# Refining an antibody Fv against a probable transcriptional regulator

The target is a probable transcriptional regulator from Pseudomonadota.

Target sequence: MENTTKPLTARAVFARNLRIARRLHDVSQEALALQAGMSRTYVSEIERGERNVSIDNMGALADALGVALRDLVDPEMFGGLLDKANK

Starting Fv, numbered sequentially along each chain: VH: QVQLVQSGAEVKKPGSSVKVSCKASGGTFSRYTIHWVRQAPGQGLEWMGGILPIYGTTDYNQRFKGRVTITADESTSTAYMELSSLRSEDTAVYYCARDLLPSFYLIVFAYWGQGTLVTVSS VL: DIVMTQTPLSLSVTPGQPASISCRSSQSLVIGIVNNYVHWYLQKPGQSPQLLIYFVSNRASGVPDRFSGSGSGTDFTLKISRVEAEDVGVYYCMQSFKSPYTFGQGTKLEIK

The predicted pose of the binder on its target:
């Protein structure tokens, strides 16, 4: 079955938005993990899209960065304009 | 290629109102905040307030709350700022600006209109 | 309201020389581990302001790499490694940590 456009999965959206938000604040994975009560390895796996993250953990990450959870799961939140924020 | 085009200069008498428009093109309108920043002659920049068009949510600088009303029309991709009870010290260039990011998350004025001179004189 | 204080207010620089502009906030701009609520704008003569640096250290699109930003907490700095004639104008820092959002007084950069 052909798809000309495939939406990102919820996991992929959260992973991408988390990474962008973290980098925009110049926060290391270690610092975010410590603030959110998680291991750096777990945060790294989340950002690579390798974890099915519980809603409680998503909330903890959002709180640690001062970002509303709704923004971390919005596929359009960081579209296009913020690719340069990863420098 | 986001562009913001503002309405033309206005001359007003004290006690009247002015409504400045800001038409956005070249991008998504509804999900990005539009803000108004003014600059009196020879002075710095002063934030007046902003609106998130999709929800109509506003945030105002308390110095202007009660005199400033910010609105948006999604169908025309146009934001408006109305300033009432004008005084001579309201003479300024009024800029609209659009945020870099959607919603009120982080406010960074990435795109600016050309400015609208409002002169208040008796 | 958070006051943003710029120094110097006026700067005269020989072309090719560096320039540095300081911006200090009246209170800390940190919540937990997040500390990047400062942005820089340039207003060239007769023009609208334009975004130069956002989130302390990120250059806006099209901004030359001779511009850089740094800082945290209450102290933030904009540096121009080699000033060029096109850099003249008024530089403003802005905080978006807490409404109302406020600008510094501006630093006028001139070529001597």
């Amino acid at each position: 079955m052909e798809n000309t456009t495939k939406p990102l999965t919820a996991r992929a959206v959260f992973a991408r938005n988390l990474r962008i938000a973290r980098r925009l604040h110049d926060v290391s994975q270690e610092a975010l993990a410590l603030q959110a009560g998680m291991s750096r390895t777990y945060v790294s796996e989340i950002e690579r899209g390798e974890r099915n993250v519980s809603i409680d953990n998503m909330g903890a990450l959002a709180d640690a960065l001062g970002v509303a959870l709704r923004d971390l799961v919005d596929p359009e939140m960081f579209g296009g304009l913020l690719d340069k924020a990863n420098k | 290629q986001v562009q913001l085009v503002q309405s033309g200069a206005e001359v007003k008498k004290p006690g009247s109102s002015v409504k400045v428009s800001c038409k956005a093109s070249g991008g998504t309108f509804s999900r990005y905040t539009i803000h108004w920043v003014r600059q009196a002659p020879g002075q710095g920049l002063e934030w007046m307030g902003g609106i998130l068009p999709i929800y109509g949510t506003t945030d105002y600088n308390q110095r202007f709350k009660g005199r400033v009303t910010i609105t948006a029309d999604e169908s025309t991709s146009t934001a408006y700022m109305e300033l009432s009870s004008l005084r001579s010290e309201d003479t300024a260039v009024y800029y609209c600006a659009r945020d870099l990011l959607p919603s009120f998350y982080l406010i960074v004025f990435a795109y600016w209109g050309q400015g609208t001179l409002v002169t208040v004189s008796s | 309201d958070i006051v943003m204080t710029q120094t110097p207010l006026s700067l005269s620089v020989t072309p090719g020389q560096p320039a540095s502009i300081s911006c200090r906030s009246s209170q800390s701009l940190v919540i937990g581990i997040v500390n990047n609520y400062v942005h820089w704008y340039l207003q060239k003569p007769g023009q609208s302001p334009q975004l130069l640096i956002y989130f302390v250290s990120n250059r806006a699109s099209g901004v030359p790499d001779r511009f850089s930003g740094s800082g945290s907490g209450t102290d933030f700095t904009l540096k121009i490694s080699r000033v060029e004639a096109e850099d003249v104008g008024v530089y403003y820092c802005m905080q978006s940590f807490k409404s109302p959002y406020t600008f510094g007084q501006g630093t006028k950069l001139e070529i001597k």

All structures and effects described here come from computation, not from experiment.

## Step 1

What does heavy Phe104Glu/Tyr105Pro do? In CDR-H3, Phe104 has no steady contact, while Tyr105 hydrogen-bonds to target His25 and lies against target Val67, Met77 and Phe78.

Prediction: The modelled interface deteriorates sharply from the start, and no reliable pose emerges. Proline may distort the loop, or glutamate may be repelled by nearby acidic target residues.

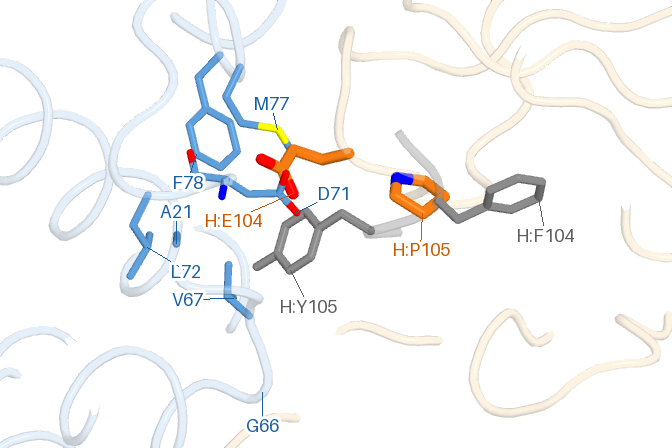
Heavy Phe104Glu/Tyr105Pro laid onto the earlier pose, with old side chains gray, new ones orange and target residues, including Val67, Met77 and Phe78, blue. Dashes in these pictures mark polar contacts in a single prediction; the discussion ignores those that don't recur across predictions.

## Step 2

How does heavy Pro102Ser fare with light Ile33Leu? Pro102 in CDR-H3 rests on target Met77, and Ile33 in CDR-L1 meets target Val27, Leu32 and Gln35.

Prediction: The pair is predicted to diminish binding, so the start remains the running best. The new contacts are uncertain, but serine may loosen the loop, and leucine's different branching may fit less well.

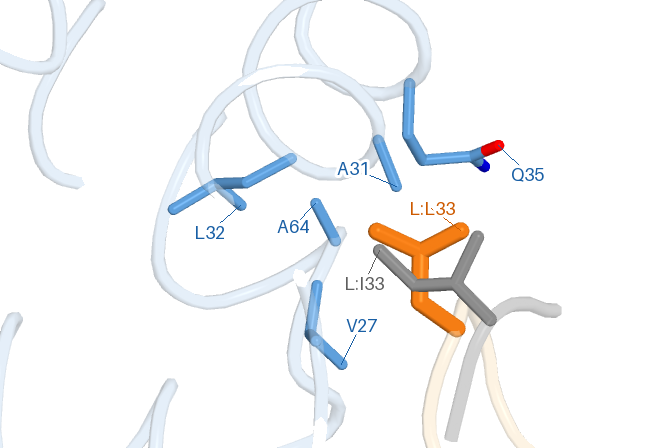
Light Ile33Leu beside target Val27, Leu32 and Gln35.

## Step 3

What follows from heavy Pro102Leu/Tyr105Pro with light Tyr54Glu/Arg59Trp? Both original heavy residues contact target Met77. Light Tyr54, in the framework, grazes target Leu24 and Lys84, while Arg59 in CDR-L2 has no steady partner.

Prediction: Predicted affinity falls, and the mutations are dropped. The Fv cannot be placed with confidence. Moving a proline along CDR-H3 could reshape the stretch that covers target Met77.

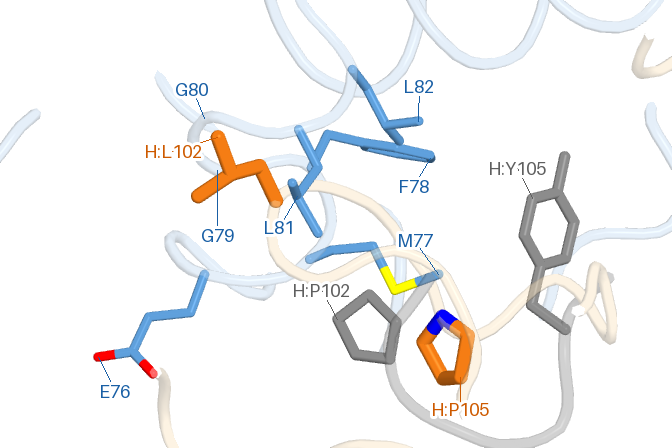
Heavy Pro102Leu/Tyr105Pro laid onto the earlier pose, near target Met77, Phe78 and Leu81.

## Step 4

What about heavy Leu101Val with light Asn36Gln? Leu101 in CDR-H3 touches target Phe78. Asn36 in CDR-L1 sits against target His25, hydrogen-bonding to its side chain and to the backbone of target Leu24 and His25.

Prediction: This combination is predicted to be damaging and is not kept. No dependable pose results. Glutamine may be too long for those hydrogen bonds, and valine too short to reach target Phe78.

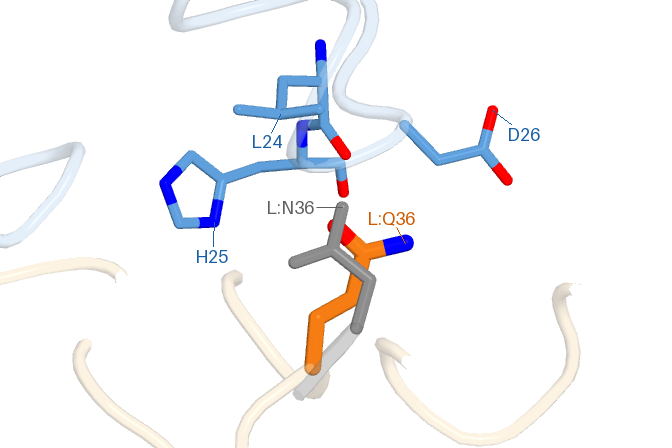
Light Asn36Gln with target Leu24, His25 and Asp26.

## Step 5

How does the Fv respond to heavy Leu100Pro/Tyr105Leu with light Ile33Leu/Tyr101His? Heavy Leu100 brushes target Leu81, heavy Tyr105 and light Ile33 meet largely nonpolar patches, and light Tyr101 in CDR-L3 makes no lasting contact.

Prediction: The modelled interface deteriorates, leaving the running best unchanged. Without a trustworthy pose, the loss cannot be traced to any one mutation.

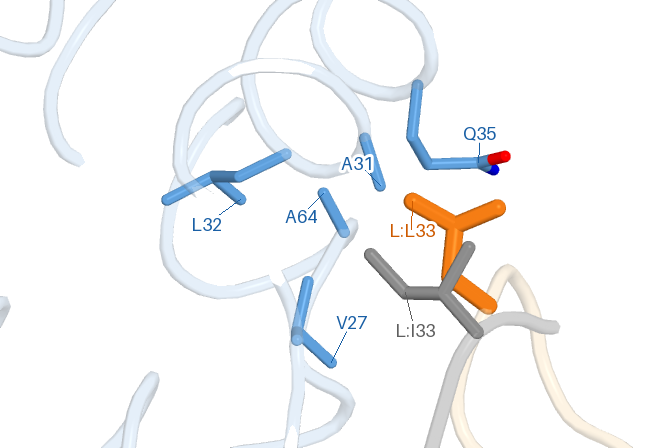
Light Ile33Leu among target Val27, Ala31, Leu32 and Gln35.

## Step 6

What is the effect of light Val34Tyr/Asn36His/Phe55Met/Arg59Tyr? Val34 contacts target His25 and Leu65, Asn36 bonds to target Leu24 and His25, and Phe55 in CDR-L2 leans on target Leu24. Arg59 has no steady contact.

Prediction: These mutations are predicted to diminish binding and are set aside. The pose is uncertain, though bulkier rings in CDR-L1 could crowd target His25 and disturb the hydrogen bonds there.

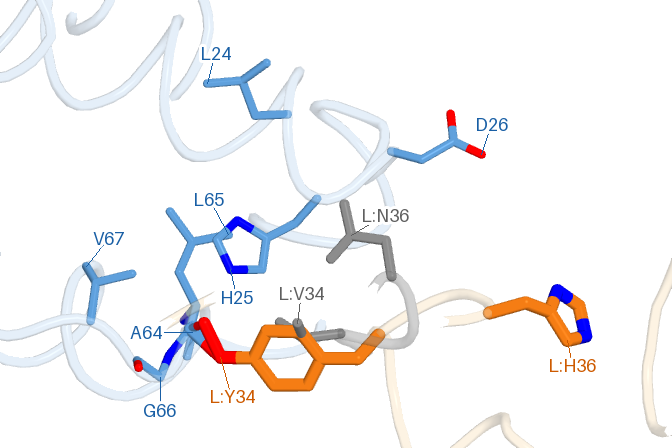
Light Val34Tyr/Asn36His near target Leu24, His25 and Leu65.

## Step 7

What happens with heavy Tyr111Thr and light Ile33Leu? Tyr111 in CDR-H3 does not consistently touch the target, whereas Ile33 lies against target Val27, Leu32 and Gln35.

Prediction: Predicted affinity falls, so neither mutation is retained. No clear pose is found. Leucine may suit this patch poorly, although an indirect effect of threonine on CDR-H3 is also possible.

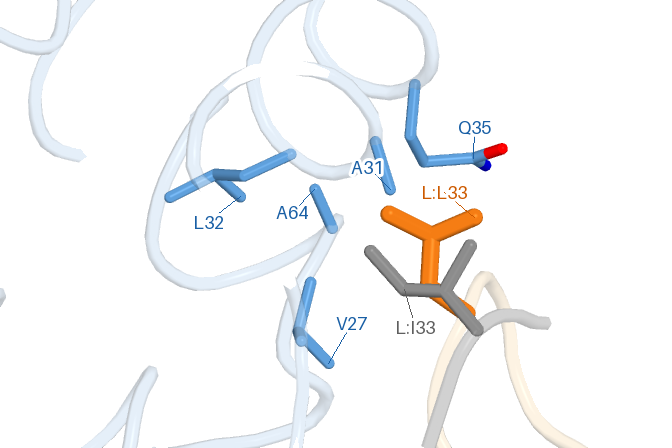
Light Ile33Leu facing target Val27, Leu32 and Gln35.

## Step 8

Where does heavy Tyr105Leu with light Ile33Leu/Phe97Leu/Pro100Val lead? Tyr105 reaches target His25, Val67, Met77 and Phe78, and Ile33 covers the patch around target Leu32. The two CDR-L3 residues lack steady contacts.

Prediction: The set is predicted to be damaging, and the start stays in place. The new contacts are unresolved. The two mutations at contact positions are plausible causes, but neither is tested alone.

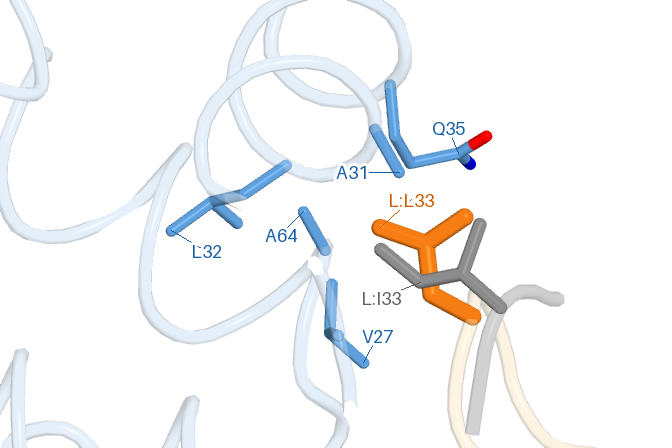
Light Ile33Leu with target Val27, Leu32 and Ala64.

## Step 9

How does heavy Ser103Tyr/Tyr105Val compare with the running best? Ser103 hydrogen-bonds to target Asp71, and Tyr105 to target His25.

Prediction: Predicted affinity falls steeply, and the pair is discarded. No pose is convincing. A large ring probably cannot place its hydroxyl where serine does, and valine may constrain the loop unfavorably.

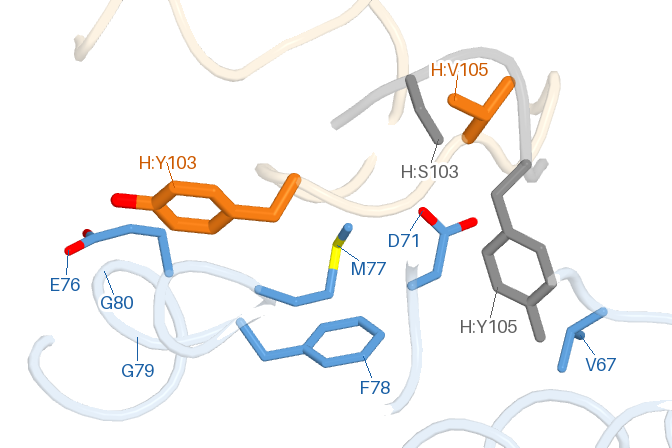
Heavy Ser103Tyr/Tyr105Val near target Val67, Asp71, Met77 and Phe78.

## Step 10

What does heavy Tyr32Trp/Tyr105Lys do? Tyr32 in CDR-H1 has no steady contact, while Tyr105 bonds to target His25 and rests on target Val67, Met77 and Phe78.

Prediction: The modelled interface improves greatly, making this the running best. Lys105 keeps only the contact with target Val67, and Trp32 gains no steady partner. Heavy Leu101 and Ser103 now reach target Met77, while heavy Leu106 shifts from target His25 to Val67.

The tyrosine's hydrogen bond is evidently dispensable. Flexible lysine may let the loop settle, and its charge may suit the area around target Asp71, though this step does not separate the two mutations.

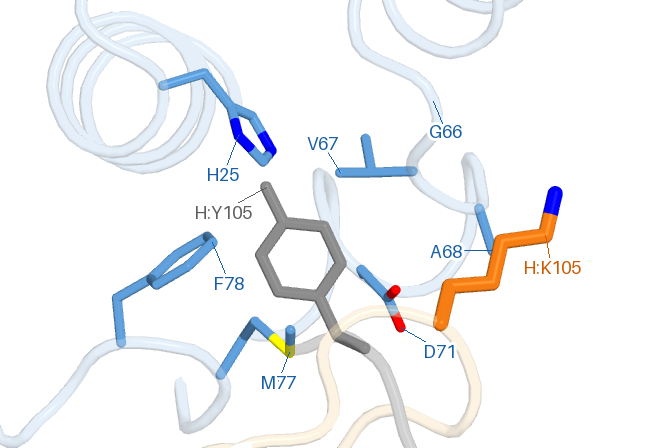
Heavy Tyr105Lys with target His25, Val67, Ala68 and Asp71.

## Step 11

What comes of adding heavy Pro102Tyr/Ser103Met? Both original residues touch target Met77, and Ser103 also hydrogen-bonds to target Asp71.

Prediction: The pair is predicted to diminish binding severely, so the step 10 design stands. The complex has no reliable pose. Methionine lacks serine's hydroxyl, and two larger side chains may overfill this site.

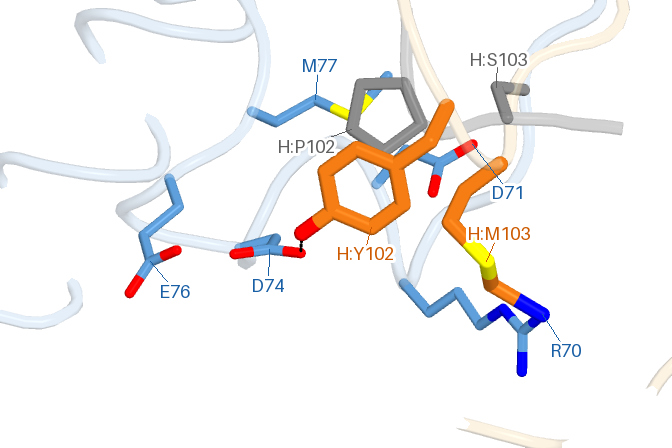
Heavy Pro102Tyr/Ser103Met beside target Asp71, Asp74 and Met77.

## Step 12

How does heavy Leu101Phe/Phe104Pro fare? In the running best, Leu101 contacts target Met77, Phe78 and Leu81, while Phe104 has no steady partner.

Prediction: Predicted affinity rises, and both mutations join the running best. Phe101 keeps those contacts and adds target Leu24, while Pro104 just grazes target Arg70. The aromatic ring may fill the hydrophobic patch more fully, and proline may steady the loop. Either or both could explain the gain.

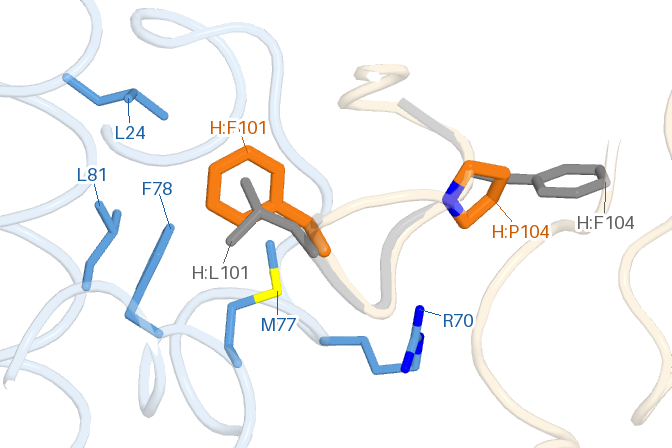
Heavy Leu101Phe/Phe104Pro with target Leu24, Arg70, Met77, Phe78 and Leu81.

## Step 13

What about light Ile33Val/Ser61Trp? Ile33 meets target Val27, Leu32 and Gln35, and Ser61 in CDR-L2 brushes target Lys84.

Prediction: The modelled interface deteriorates sharply, and the pair is dropped. Val33 keeps target Val27 and Gln35 but trades Leu32 for Ala31. Trp61 finds no steady contact, and heavy Leu106 loses one with target Phe78. Valine may fill the patch less well, but these modest shifts do not fully explain so large a loss.

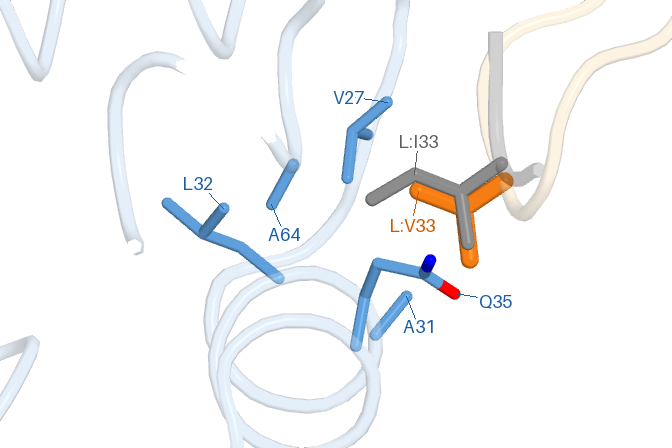
Light Ile33Val among target Val27, Ala31, Leu32 and Gln35.

## Step 14

What is the effect of light Asn58Asp/Ser61Met in CDR-L2? Asn58 hydrogen-bonds to the backbone of target Leu24, and Ser61 only skims target Lys84.

Prediction: The mutations are predicted to be highly damaging, and the running best holds. No pose is well defined. Aspartate's side chain cannot donate a hydrogen bond to a backbone carbonyl as asparagine's can, which may contribute.

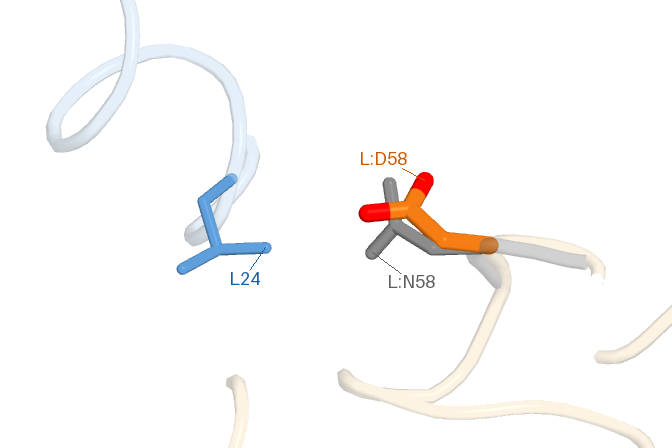
Light Asn58Asp laid onto the earlier pose, beside target Leu24.

## Step 15

What follows from heavy Pro102Gly/Ser103Thr with light Tyr37Val/Arg59Ser? Pro102 and Ser103 lie against target Met77, with Ser103 bonded to target Asp71. Tyr37 in CDR-L1 grazes target Gly66, and Arg59 makes no lasting contact.

Prediction: Predicted affinity falls far below that of the running best, so nothing is kept. The contacts are uncertain, but glycine may make CDR-H3 too mobile, and threonine's extra methyl may crowd target Asp71.

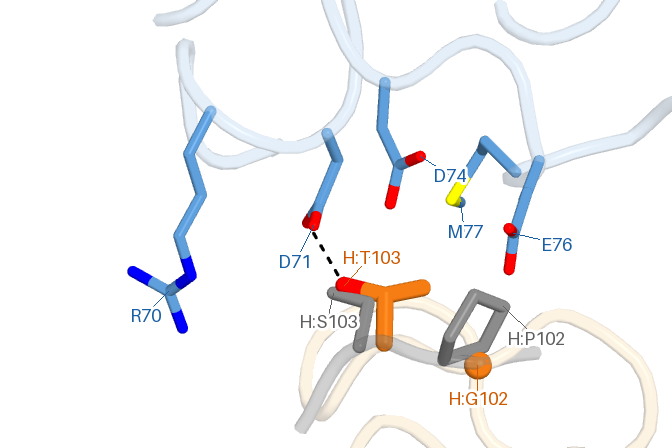
Heavy Pro102Gly/Ser103Thr near target Asp71, Asp74 and Met77.

## Step 16

How does the Fv respond to heavy Trp32Tyr with light Val56Lys/Ser96Ala/Lys98Gln? Trp32, which reverts to the starting residue, by now brushes target Glu76. Val56 in CDR-L2 and Ser96 and Lys98 in CDR-L3 have no steady contacts.

Prediction: The set is predicted to boost binding and becomes the running best. Lys56 just reaches target Asp26, while the other new residues make no steady contact. Charge attraction may help, though so slight a contact cannot settle the cause. The reversion suggests that heavy Trp32 is not essential to the gain in step 10.

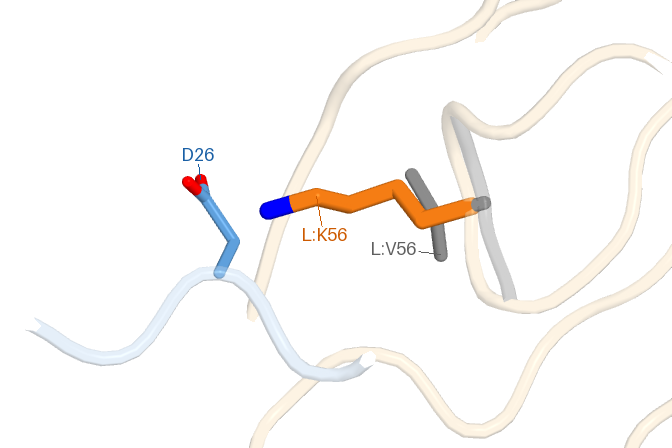
Light Val56Lys beside target Asp26.

## Which design is best overall?

The step 16 design is best, with a confidently modelled interface and predicted binding far above that of the start. It carries heavy Leu101Phe/Phe104Pro/Tyr105Lys and light Val56Lys/Ser96Ala/Lys98Gln.

Final sequence: VH: QVQLVQSGAEVKKPGSSVKVSCKASGGTFSRYTIHWVRQAPGQGLEWMGGILPIYGTTDYNQRFKGRVTITADESTSTAYMELSSLRSEDTAVYYCARDLFPSPKLIVFAYWGQGTLVTVSS VL: DIVMTQTPLSLSVTPGQPASISCRSSQSLVIGIVNNYVHWYLQKPGQSPQLLIYFKSNRASGVPDRFSGSGSGTDFTLKISRVEAEDVGVYYCMQAFQSPYTFGQGTKLEIK

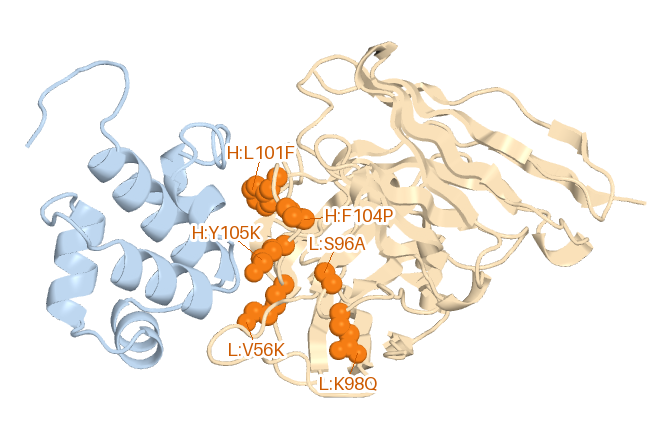
The final complex, with the target pale blue, the binder pale orange and side chains that differ from the start as orange spheres.

## What does this target want from a binder?

On the heavy chain, the predictions favor a large hydrophobic residue, Phe101, over target Leu24, Met77, Phe78 and Leu81. Next to it they favor rigid Pro102 against target Met77 and small, polar Ser103 bonded to target Asp71. Flexible Lys105 lies along target Val67 and Ala68, Leu106 covers target Phe78, and Arg31 forms a salt bridge with target Asp74.

On the light chain, they favor branched nonpolar residues, with Ile33 on target Val27, Ala31, Leu32 and Gln35, and Val34 on target His25 and Leu65. Aromatic Tyr54 and Phe55 cover target Leu24. The neutral amides Asn36 and Asn58 both bond to that residue's backbone, and to target His25 and Lys84 respectively.

The predictions disfavor every variant that replaces heavy Pro102 or Ser103, or light Ile33, Asn36 or Asn58, even with a similar side chain. They also disfavor those with proline, leucine or valine at heavy position 105. Because all these mutations come in combinations, they are changes to approach with caution, and their individual effects remain uncertain.